Client: The surface to cover on this target is largely greasy, built from two helices and the loops beside them, with a few charged and polar residues around its rim. The target is the hydrogenase maturation factor HypA from Eggerthella, possibly a single domain of it. The binder is a 65-residue miniprotein.
Target sequence: MHEMALVHNVVEAVLEHAEDIGAKEVGAVLLTIGEGRDVVESFMQGLFAFLARGTVAERAKLVIRRVPYTVRCTCCGTVFPLNVRNASTWVCPHCAAERQYRLHAGMEFTIDRIQVVGDARLEQVG
Starting binder: VENMSLEELLEYFKRELAGSEEGERFLELFKEIVEFLKSQGYSEEEIRKFLIEFFEKHKEEMKKQ

Predicted starting complex, target first:
Amino acid sequence: MHEMALVHNVVEAVLEHAEDIGAKEVGAVLLTIGEGRDVVESFMQGLFAFLARGTVAERAKLVIRRVPYTVRCTCCGTVFPLNVRNASTWVCPHCAAERQYRLHAGMEFTIDRIQVVGDARLEQVG
Amino acid sequence: VENMSLEELLEYFKRELAGSEEGERFLELFKEIVEFLKSQGYSEEEIRKFLIEFFEKHKEEMKKQ
């Protein structure tokens, strides 16, 4: 569980970007976070606001998009969802291979976009 | 509550959040918050105030889980 370190890194990146473009206030930060990341989404906003206190990003709203945890079968190539807490999902639905897969998606943590206040302009990071 | 040490505050939150999955996640986060904010030079008073406000904002959500 490393929410503080993750949020701290987000704040640093947002402030660096805001300075680069001369933004007076950040309105939103759009994040993609995979379902395989062990974070409590509702806590992220409060942590962000605290770490961004006194900055142009203090009032920014975090908008979080979640990506399903999926794997690719190494036997047939089928991409399928996997629940790590439910062993019945550890079987390829196409070829019935058991536990023969590798990560496809669901471990992302990225800043997709930073939006400034009072301006319809969209800025992309990364 | 407002004059508790960080240790007393942790024990208070443990009693308030007992049996809740999201409460257990907050208790893990509590320790991380304290360690991180101390490393950044925040005073114990500033840390306590944040933790109380954070708890109050999320307590109903955490107790229902």
């Amino acid at each position: 569980m490393h929410e503080m370190a993750l949020v701290h890194n987000v704040v640093e990146a947002v402030l660096e970007h805001a300075e680069d473009i001369g933004a007076k206030e950040v309105g939103a930060v759009l994040l993609t976070i995979g379902e395989g990341r062990d974070v409590v989404e509702s806590f992220m906003q409060g942590l962000f606001a605290f770490l961004a206190r006194g900055t142009v990003a203090e009032r920014a709203k975090l908008v979080i998009r979640r990506v399903p945890y999926t794997v690719r079968c190494t036997c047939c190539g089928t991409v399928f969802p996997l629940n790590v807490r439910n062993a019945s999902t550890w079987v390829c639905p196409h070829c019935a291979a058991e536990r023969q897969y590798r990560l496809h998606a669901g471990m992302e943590f990225t800043i997709d976009r930073i939006q400034v206040v009072g301006d319809a302009r969209l800025e992309q990071v990364g | 509550v407002e004059n508790m040490s960080l240790e007393e505050l942790l024990e208070y939150f443990k009693r308030e959040l007992a049996g809740s999955e999201e409460g257990e996640r907050f208790l893990e986060l509590f320790k991380e918050i304290v360690e991180f904010l101390k490393s950044q030079g925040y005073s114990e008073e500033e840390i306590r105030k944040f933790l109380i406000e954070f708890f109050e904002k999320h307590k109903e959500e955490m107790k229902k889980q």

Consultant: On the target, the greasy part includes Met4, Phe43, Leu47, Phe50 and Leu51, with Asp38, His8 and Arg53 among the polar neighbours. The binder covers it with its second and third helices. Both the structures and the rankings discussed here are computed, not measured, so whether any version really binds is unknown. The starting binder is the first parent sequence.

Client: Take Glu28Gln, His58Arg and Glu61Lys together. Glu28 is on the binder's second helix, the other two on its third. Where does this variant stand relative to the parent sequence?

Consultant: Behind it, by prediction, so the parent sequence stays. In the parent, Glu28 touches the target's Met1, His58 hydrogen-bonds to the backbone of Ser42 and lies against Phe43, and Glu61 hydrogen-bonds to Ser42. The variant's predicted placement is too uncertain to read contacts from, so neither the cause nor the mutation responsible can be identified.

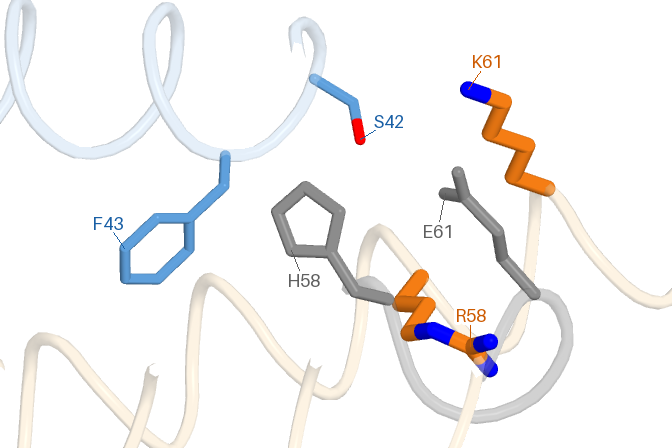
His58Arg and Glu61Lys near target residues Ser42 and Phe43, with the old side chains gray, the new ones orange and the target's residues blue. In every panel, a dashed line is a polar contact in that particular model; a bond that most other predictions lack is treated as absent in the text.

Client: Tyr42Glu, in the loop after the second helix: better binder, worse binder, or equivalent?

Consultant: Equivalent, as predicted, and the parent sequence is unchanged. The binder's Tyr42 rests on the target's Phe50. Glu42 gives up that contact and forms a salt bridge with the target's Arg53. Probably the new charge pairing offsets the lost aromatic contact.

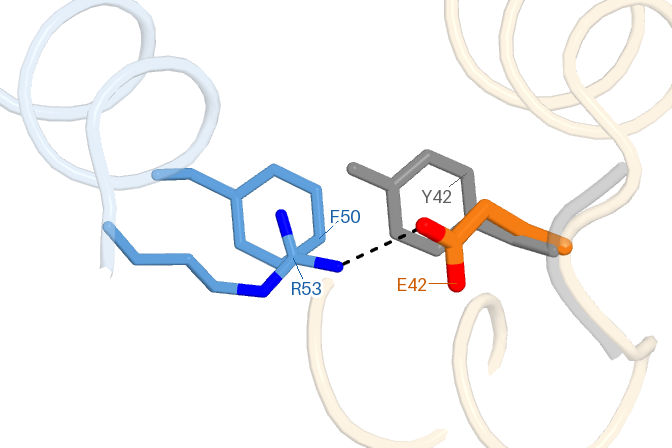
Tyr42Glu, with target residues Phe50 and Arg53.

Client: Arg25 sits near the start of the second helix. What happens to binding in the Arg25His variant?

Consultant: It likely goes up, and by a large margin, so His25 joins the parent sequence. Arg25 makes salt bridges with the target's Glu3 and Asp38 and touches Met1 and Val40. His25 loses those salt bridges but hydrogen-bonds to Glu3 and touches His2, Glu3, Asp38, Val39, Val40 and Phe43. A compact ring that meets both polar and greasy neighbours may suit this mixed spot.

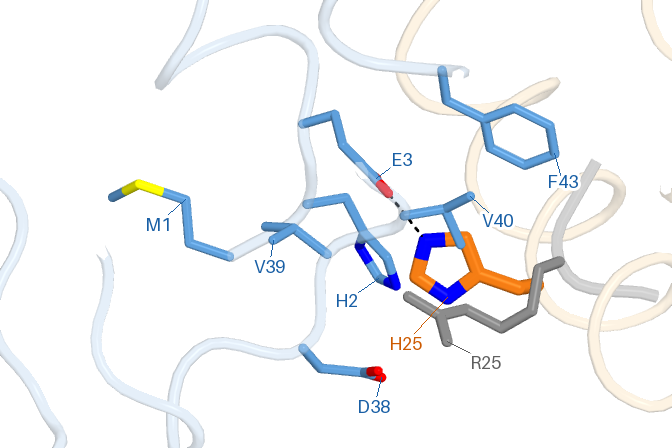
Arg25His, with target residues Met1, His2, Glu3, Asp38, Val39, Val40 and Phe43.

Client: Midway along that helix is Glu32. Does Glu32Met improve binding, or is it a liability?

Consultant: It's a liability, predicted to be far worse, and the parent sequence stays. Glu32 touches the target's His2 and Met4 and hydrogen-bonds to the backbone of Ala5. Met32 keeps only the His2 contact. The likely problem is that methionine's side chain cannot replace that hydrogen bond.

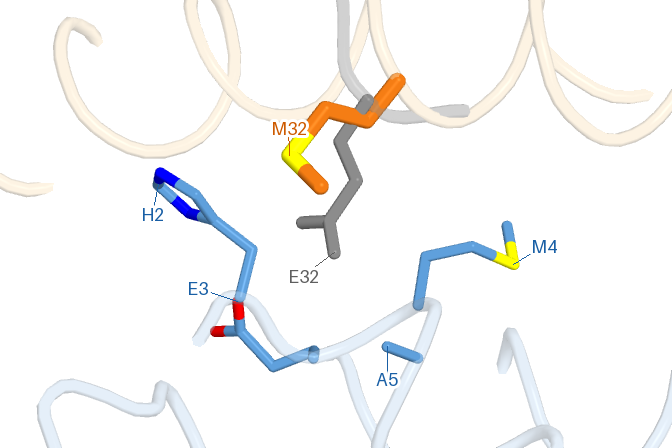
Glu32Met, with target residues His2, Glu3, Met4 and Ala5.

Client: Phe36 is further along the same helix. Should I prioritize Phe36His when choosing which binders to make?

Consultant: No, deprioritize it; predicted binding falls sharply, and the parent sequence holds. Phe36 lies against the target's Met4 and His8. His36 still touches both and adds a hydrogen bond to His8, yet that doesn't rescue it. Histidine is more polar than phenylalanine, which probably costs more here than the new bond returns.

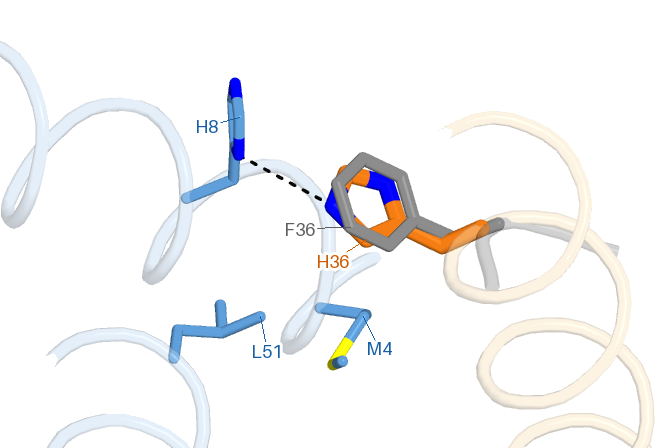
Phe36His, with target residues Met4, His8 and Leu51.

Client: Now three at once: Glu22Arg in the loop before the second helix, Glu32Leu on that helix, and Tyr42Glu in the loop after it. Would they be a gain or a loss for binding to the target?

Consultant: A loss, and a large one by prediction; the parent sequence remains. Glu22 touches the target's Val40 and Phe43, while Arg22 finds no lasting contact. Leu32 keeps Met4 but cannot make the hydrogen bond to Ala5's backbone. Glu42 still touches Phe50 and pairs with Arg53. The whole binder also shifts, and His25 loses its contacts with Glu3 and Asp38. The round can't divide the blame.

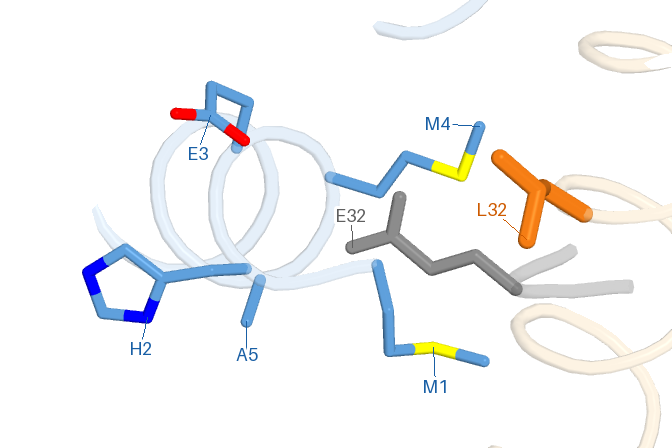
Glu32Leu, with target residues Met1, His2, Glu3, Met4 and Ala5.

Client: Glu22Asp on its own, then. Where does it stand relative to the parent sequence?

Consultant: Far behind, according to the prediction, so nothing carries forward. Asp22 leaves the target's Val40 and Phe43 and forms a salt bridge with Arg85 instead. His25 also loses its contacts with Glu3 and Phe43. Aspartate keeps the charge but is shorter, which may be why the original contacts go.

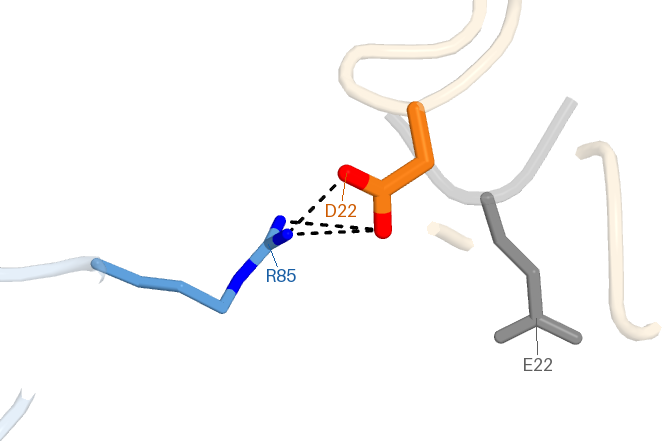
Glu22Asp near target residue Arg85, with the old binder laid onto the new pose.

Client: Glu22Lys, at the same loop position: better binder, worse binder, or equivalent?

Consultant: Equivalent, by prediction; the parent sequence stays. Lys22 keeps the contacts with the target's Val40 and Phe43 despite its opposite charge, although Glu28 loses its contacts with His2. This suggests that reach matters more than charge at position 22.

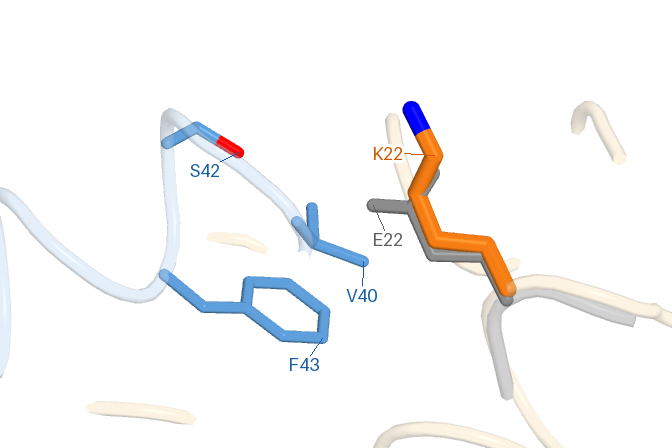
Glu22Lys, with target residues Val40, Ser42 and Phe43.

Client: Phe50Tyr, Phe54Ile and Glu61Trp all fall on the third helix. What happens to binding when they are combined?

Consultant: It likely goes down, by a lot, and the parent sequence is kept. The binder's Phe50 lies against the target's Leu47 and Phe50, its Phe54 against Phe43, Gly46 and Leu47, and its Glu61 hydrogen-bonds to Ser42. None of the replacements has a dependable predicted position, so contacts cannot show which one does the harm.

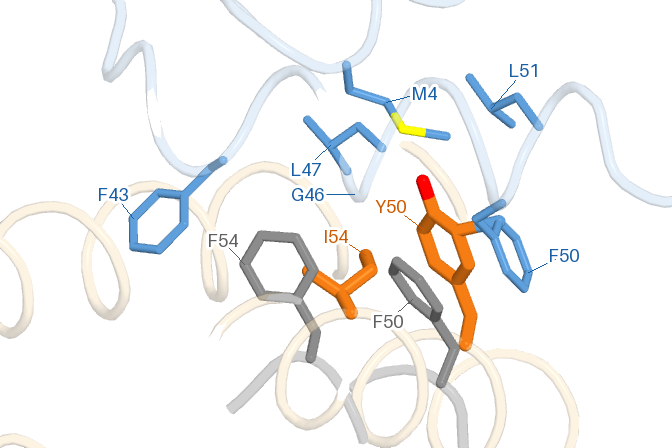
Phe50Tyr and Phe54Ile, with target residues Met4, Phe43, Gly46, Leu47, Phe50 and Leu51.

Client: Another trio: Glu22Asp in the loop, Glu32Arg on the second helix and Phe54His on the third. Does it improve binding, or is it a liability?

Consultant: It's a liability, with a large predicted drop, and the parent sequence stands. The trio replaces Glu22's contacts with Val40 and Phe43, Glu32's hydrogen bond to the backbone of Ala5, and Phe54's greasy contacts. Again the new placement is unreliable. Glu22Asp is already predicted to be harmful alone, but the other two can't be judged separately.

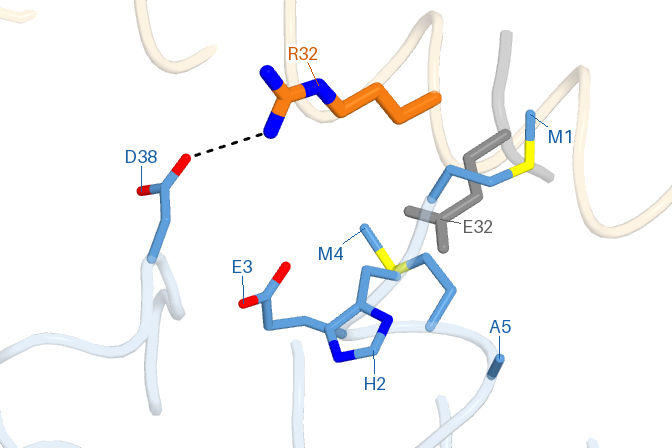
Glu32Arg, with target residues Met1, His2, Glu3, Met4, Ala5 and Asp38.

Client: Should I prioritize Glu61Gln, near the end of the third helix?

Consultant: No particular reason; predicted binding is about the same, and the parent sequence doesn't change. Glu61 hydrogen-bonds to the target's Ser42, and so does Gln61. The two side chains are similar in size and both polar, so the negative charge is probably not needed.

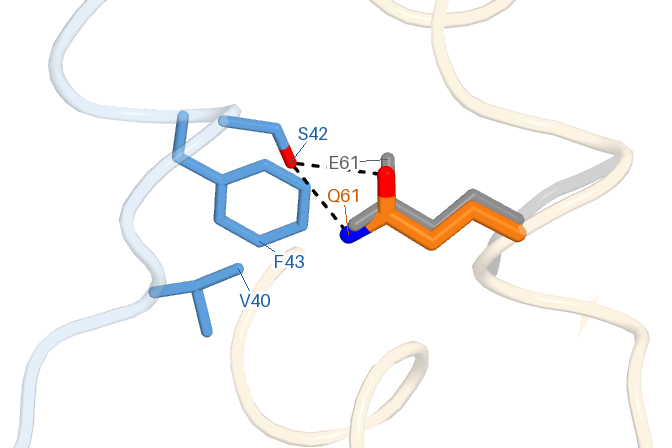
Glu61Gln, with target residues Val40, Ser42 and Phe43.

Client: Back to position 25 on the second helix. Would His25Lys be a gain or a loss?

Consultant: A loss, predicted to be large, so His25 stays in the parent sequence. Lys25 forms a salt bridge with the target's Asp38 and touches Val40, but gives up His2, Glu3, Val39 and Phe43. One charge pairing probably doesn't make up for the histidine ring's broader contact.

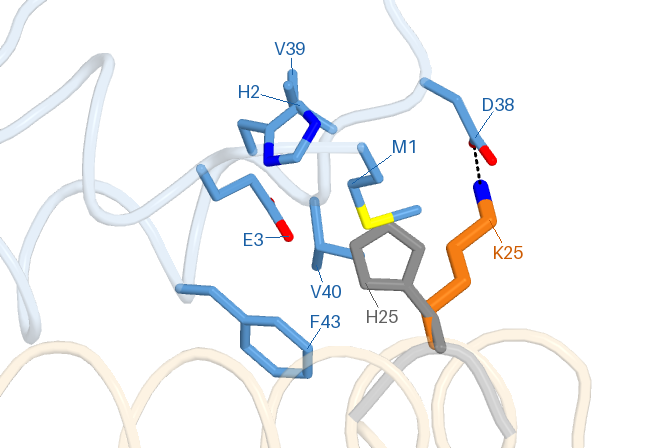
His25Lys, with target residues Met1, His2, Glu3, Asp38, Val39, Val40 and Phe43.

Client: And Phe36Gln, at the second-helix position already tried as histidine. Where does it stand relative to the parent sequence?

Consultant: Far behind in the predictions, and the parent sequence holds. Like His36, Gln36 still touches the target's Met4 and His8 and adds a hydrogen bond to His8. Two polar replacements now fare badly despite that bond, which suggests that this spot favours a greasy side chain.

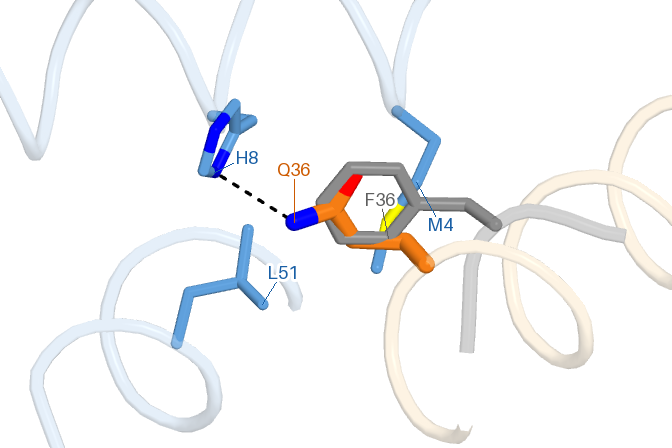
Phe36Gln, with target residues Met4, His8 and Leu51.

Client: Phe26Leu and Leu29Phe exchange side-chain types on the second helix, and Tyr42Val comes along in the loop. Better binder, worse binder, or equivalent?

Consultant: Worse binder, by a wide predicted margin; the parent sequence stays. Leu26 still touches the target's Phe43, and Phe29 still touches Glu3, Phe43 and Leu47. Val42 loses Tyr42's contact with Phe50, and contacts from Glu22 and His25 drop away too. These changes don't clearly explain so large a fall, and no single mutation can be blamed.

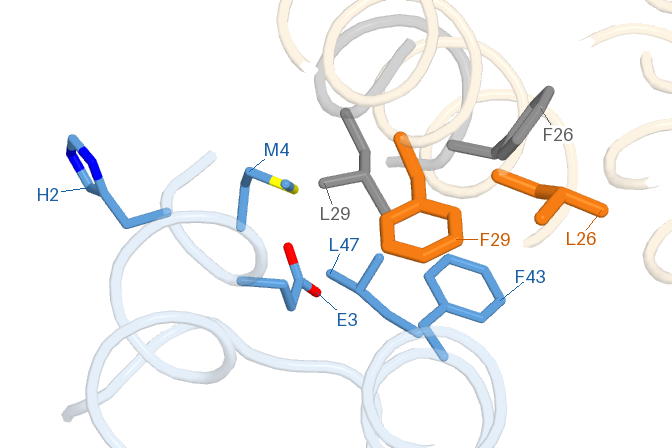
Leu29Phe and Phe26Leu, with target residues His2, Glu3, Met4, Phe43 and Leu47.

Client: Ile33 is in the middle of the second helix. What happens to binding with Ile33Gly?

Consultant: It likely goes down, steeply, so the parent sequence is retained. Ile33 presses against the target's Leu47. Gly33 loses that and has only a marginal contact with Met4. Glycine has no side chain to fill the space, which is the likeliest reason.

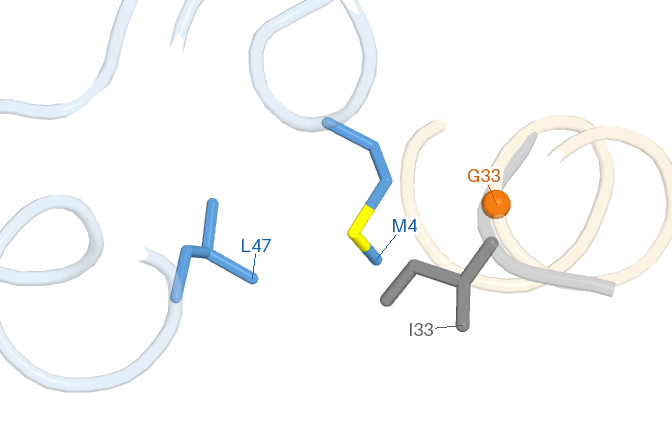
Ile33Gly, with target residues Met4 and Leu47.

Client: Does His58Asn, on the third helix, improve binding, or is it a liability?

Consultant: It's a liability, predicted to be worse though not drastically so, and the parent sequence remains. His58 hydrogen-bonds to the backbone of the target's Ser42 and lies against Ser42 and Phe43. Asn58 still hydrogen-bonds to Ser42 and touches Phe43. Its smaller, non-aromatic side chain may simply cover less.

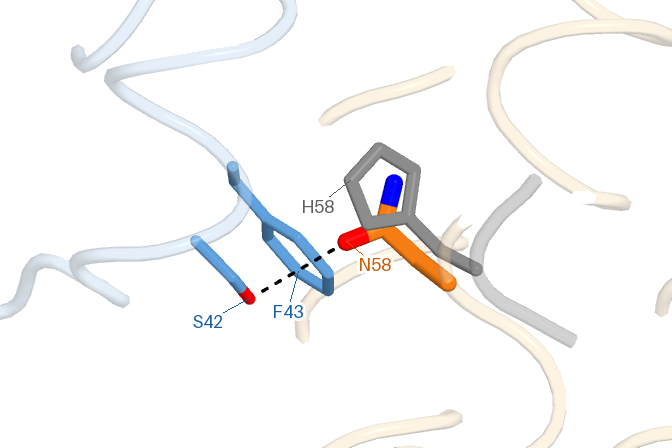
His58Asn, with target residues Ser42 and Phe43.

Client: Three on the second helix: Gly23Ala at its start, His25Arg just after, and Gln40Leu towards its end. Should I prioritize this combination?

Consultant: Yes, prioritize it; predicted binding rises, and all three enter the parent sequence. Neither Gly23 nor Ala23 has a lasting contact with the target. Arg25 trades His25's many contacts for a salt bridge with Asp38. Gln40 touches nothing steadily, whereas Leu40 reaches the target's His8. The binder also settles differently, with Leu29 gaining Val40, Phe30 gaining Phe43 and Ile33 gaining Met4. Added greasy contact may help, but the credit belongs to the set.

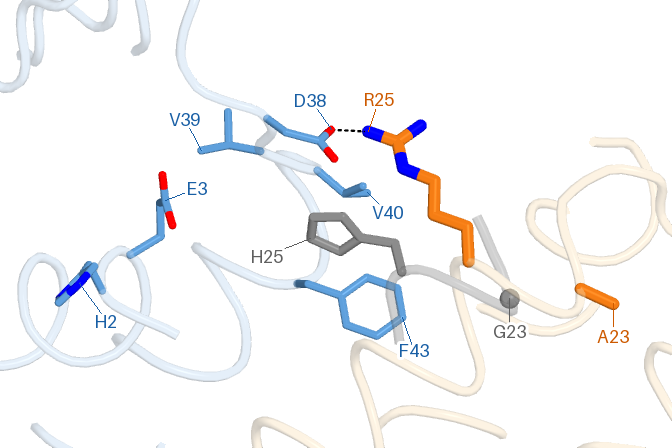
His25Arg and Gly23Ala, with target residues His2, Glu3, Asp38, Val39, Val40 and Phe43.

Client: Which sequence ends up as the best?

Consultant: That last combination, predicted to be far ahead of the starting binder. With Arg25 restored, it differs from the start only by Gly23Ala and Gln40Leu.
Best binder: VENMSLEELLEYFKRELAGSEEAERFLELFKEIVEFLKSLGYSEEEIRKFLIEFFEKHKEEMKKQ

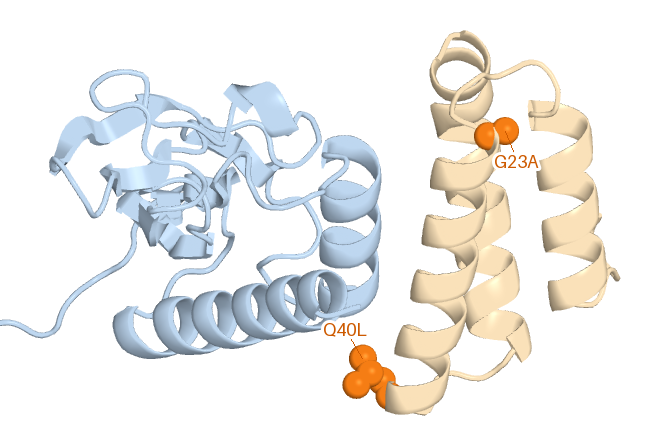
The whole complex, with the target pale blue, the binder pale orange, and Ala23 and Leu40, which differ from the start, as orange spheres.

Client: What does this target want from a binder?

Consultant: The predictions favour a greasy face on the second helix. Keep Phe36 against the target's Met4, Ala5 and His8, and avoid polar substitutes. Keep a bulky greasy residue at 33, since glycine fares badly. Phe26, Leu29 and Phe30 gather around the target's Phe43, while Leu37 covers Leu47 and Phe50. On the third helix, Phe50 and Phe54 extend this greasy contact. Keeping Phe26, Leu29, Phe50 and Phe54 is prudent, though their replacements were tried only in groups.

At the rim, position 25 depends on its surroundings. Histidine beats arginine in the starting binder, arginine works in the best one beside Asp38, and lysine does poorly in the histidine version. Leucine at 40 is promising but untested alone. Histidine is favoured over asparagine at 58, and glutamine can replace glutamate at 61.

Be careful with Glu22 and Glu32. Aspartate at 22 and methionine at 32 are predicted to hurt badly, while lysine at 22 is tolerated. Yet neither glutamate has a listed contact in the best design, so their roles there remain unclear. Position 42 accepts glutamate in the starting binder, but that hasn't been checked alone in the best one. Above all, a new hydrogen bond or salt bridge is no guarantee of a gain if greasy contact is lost.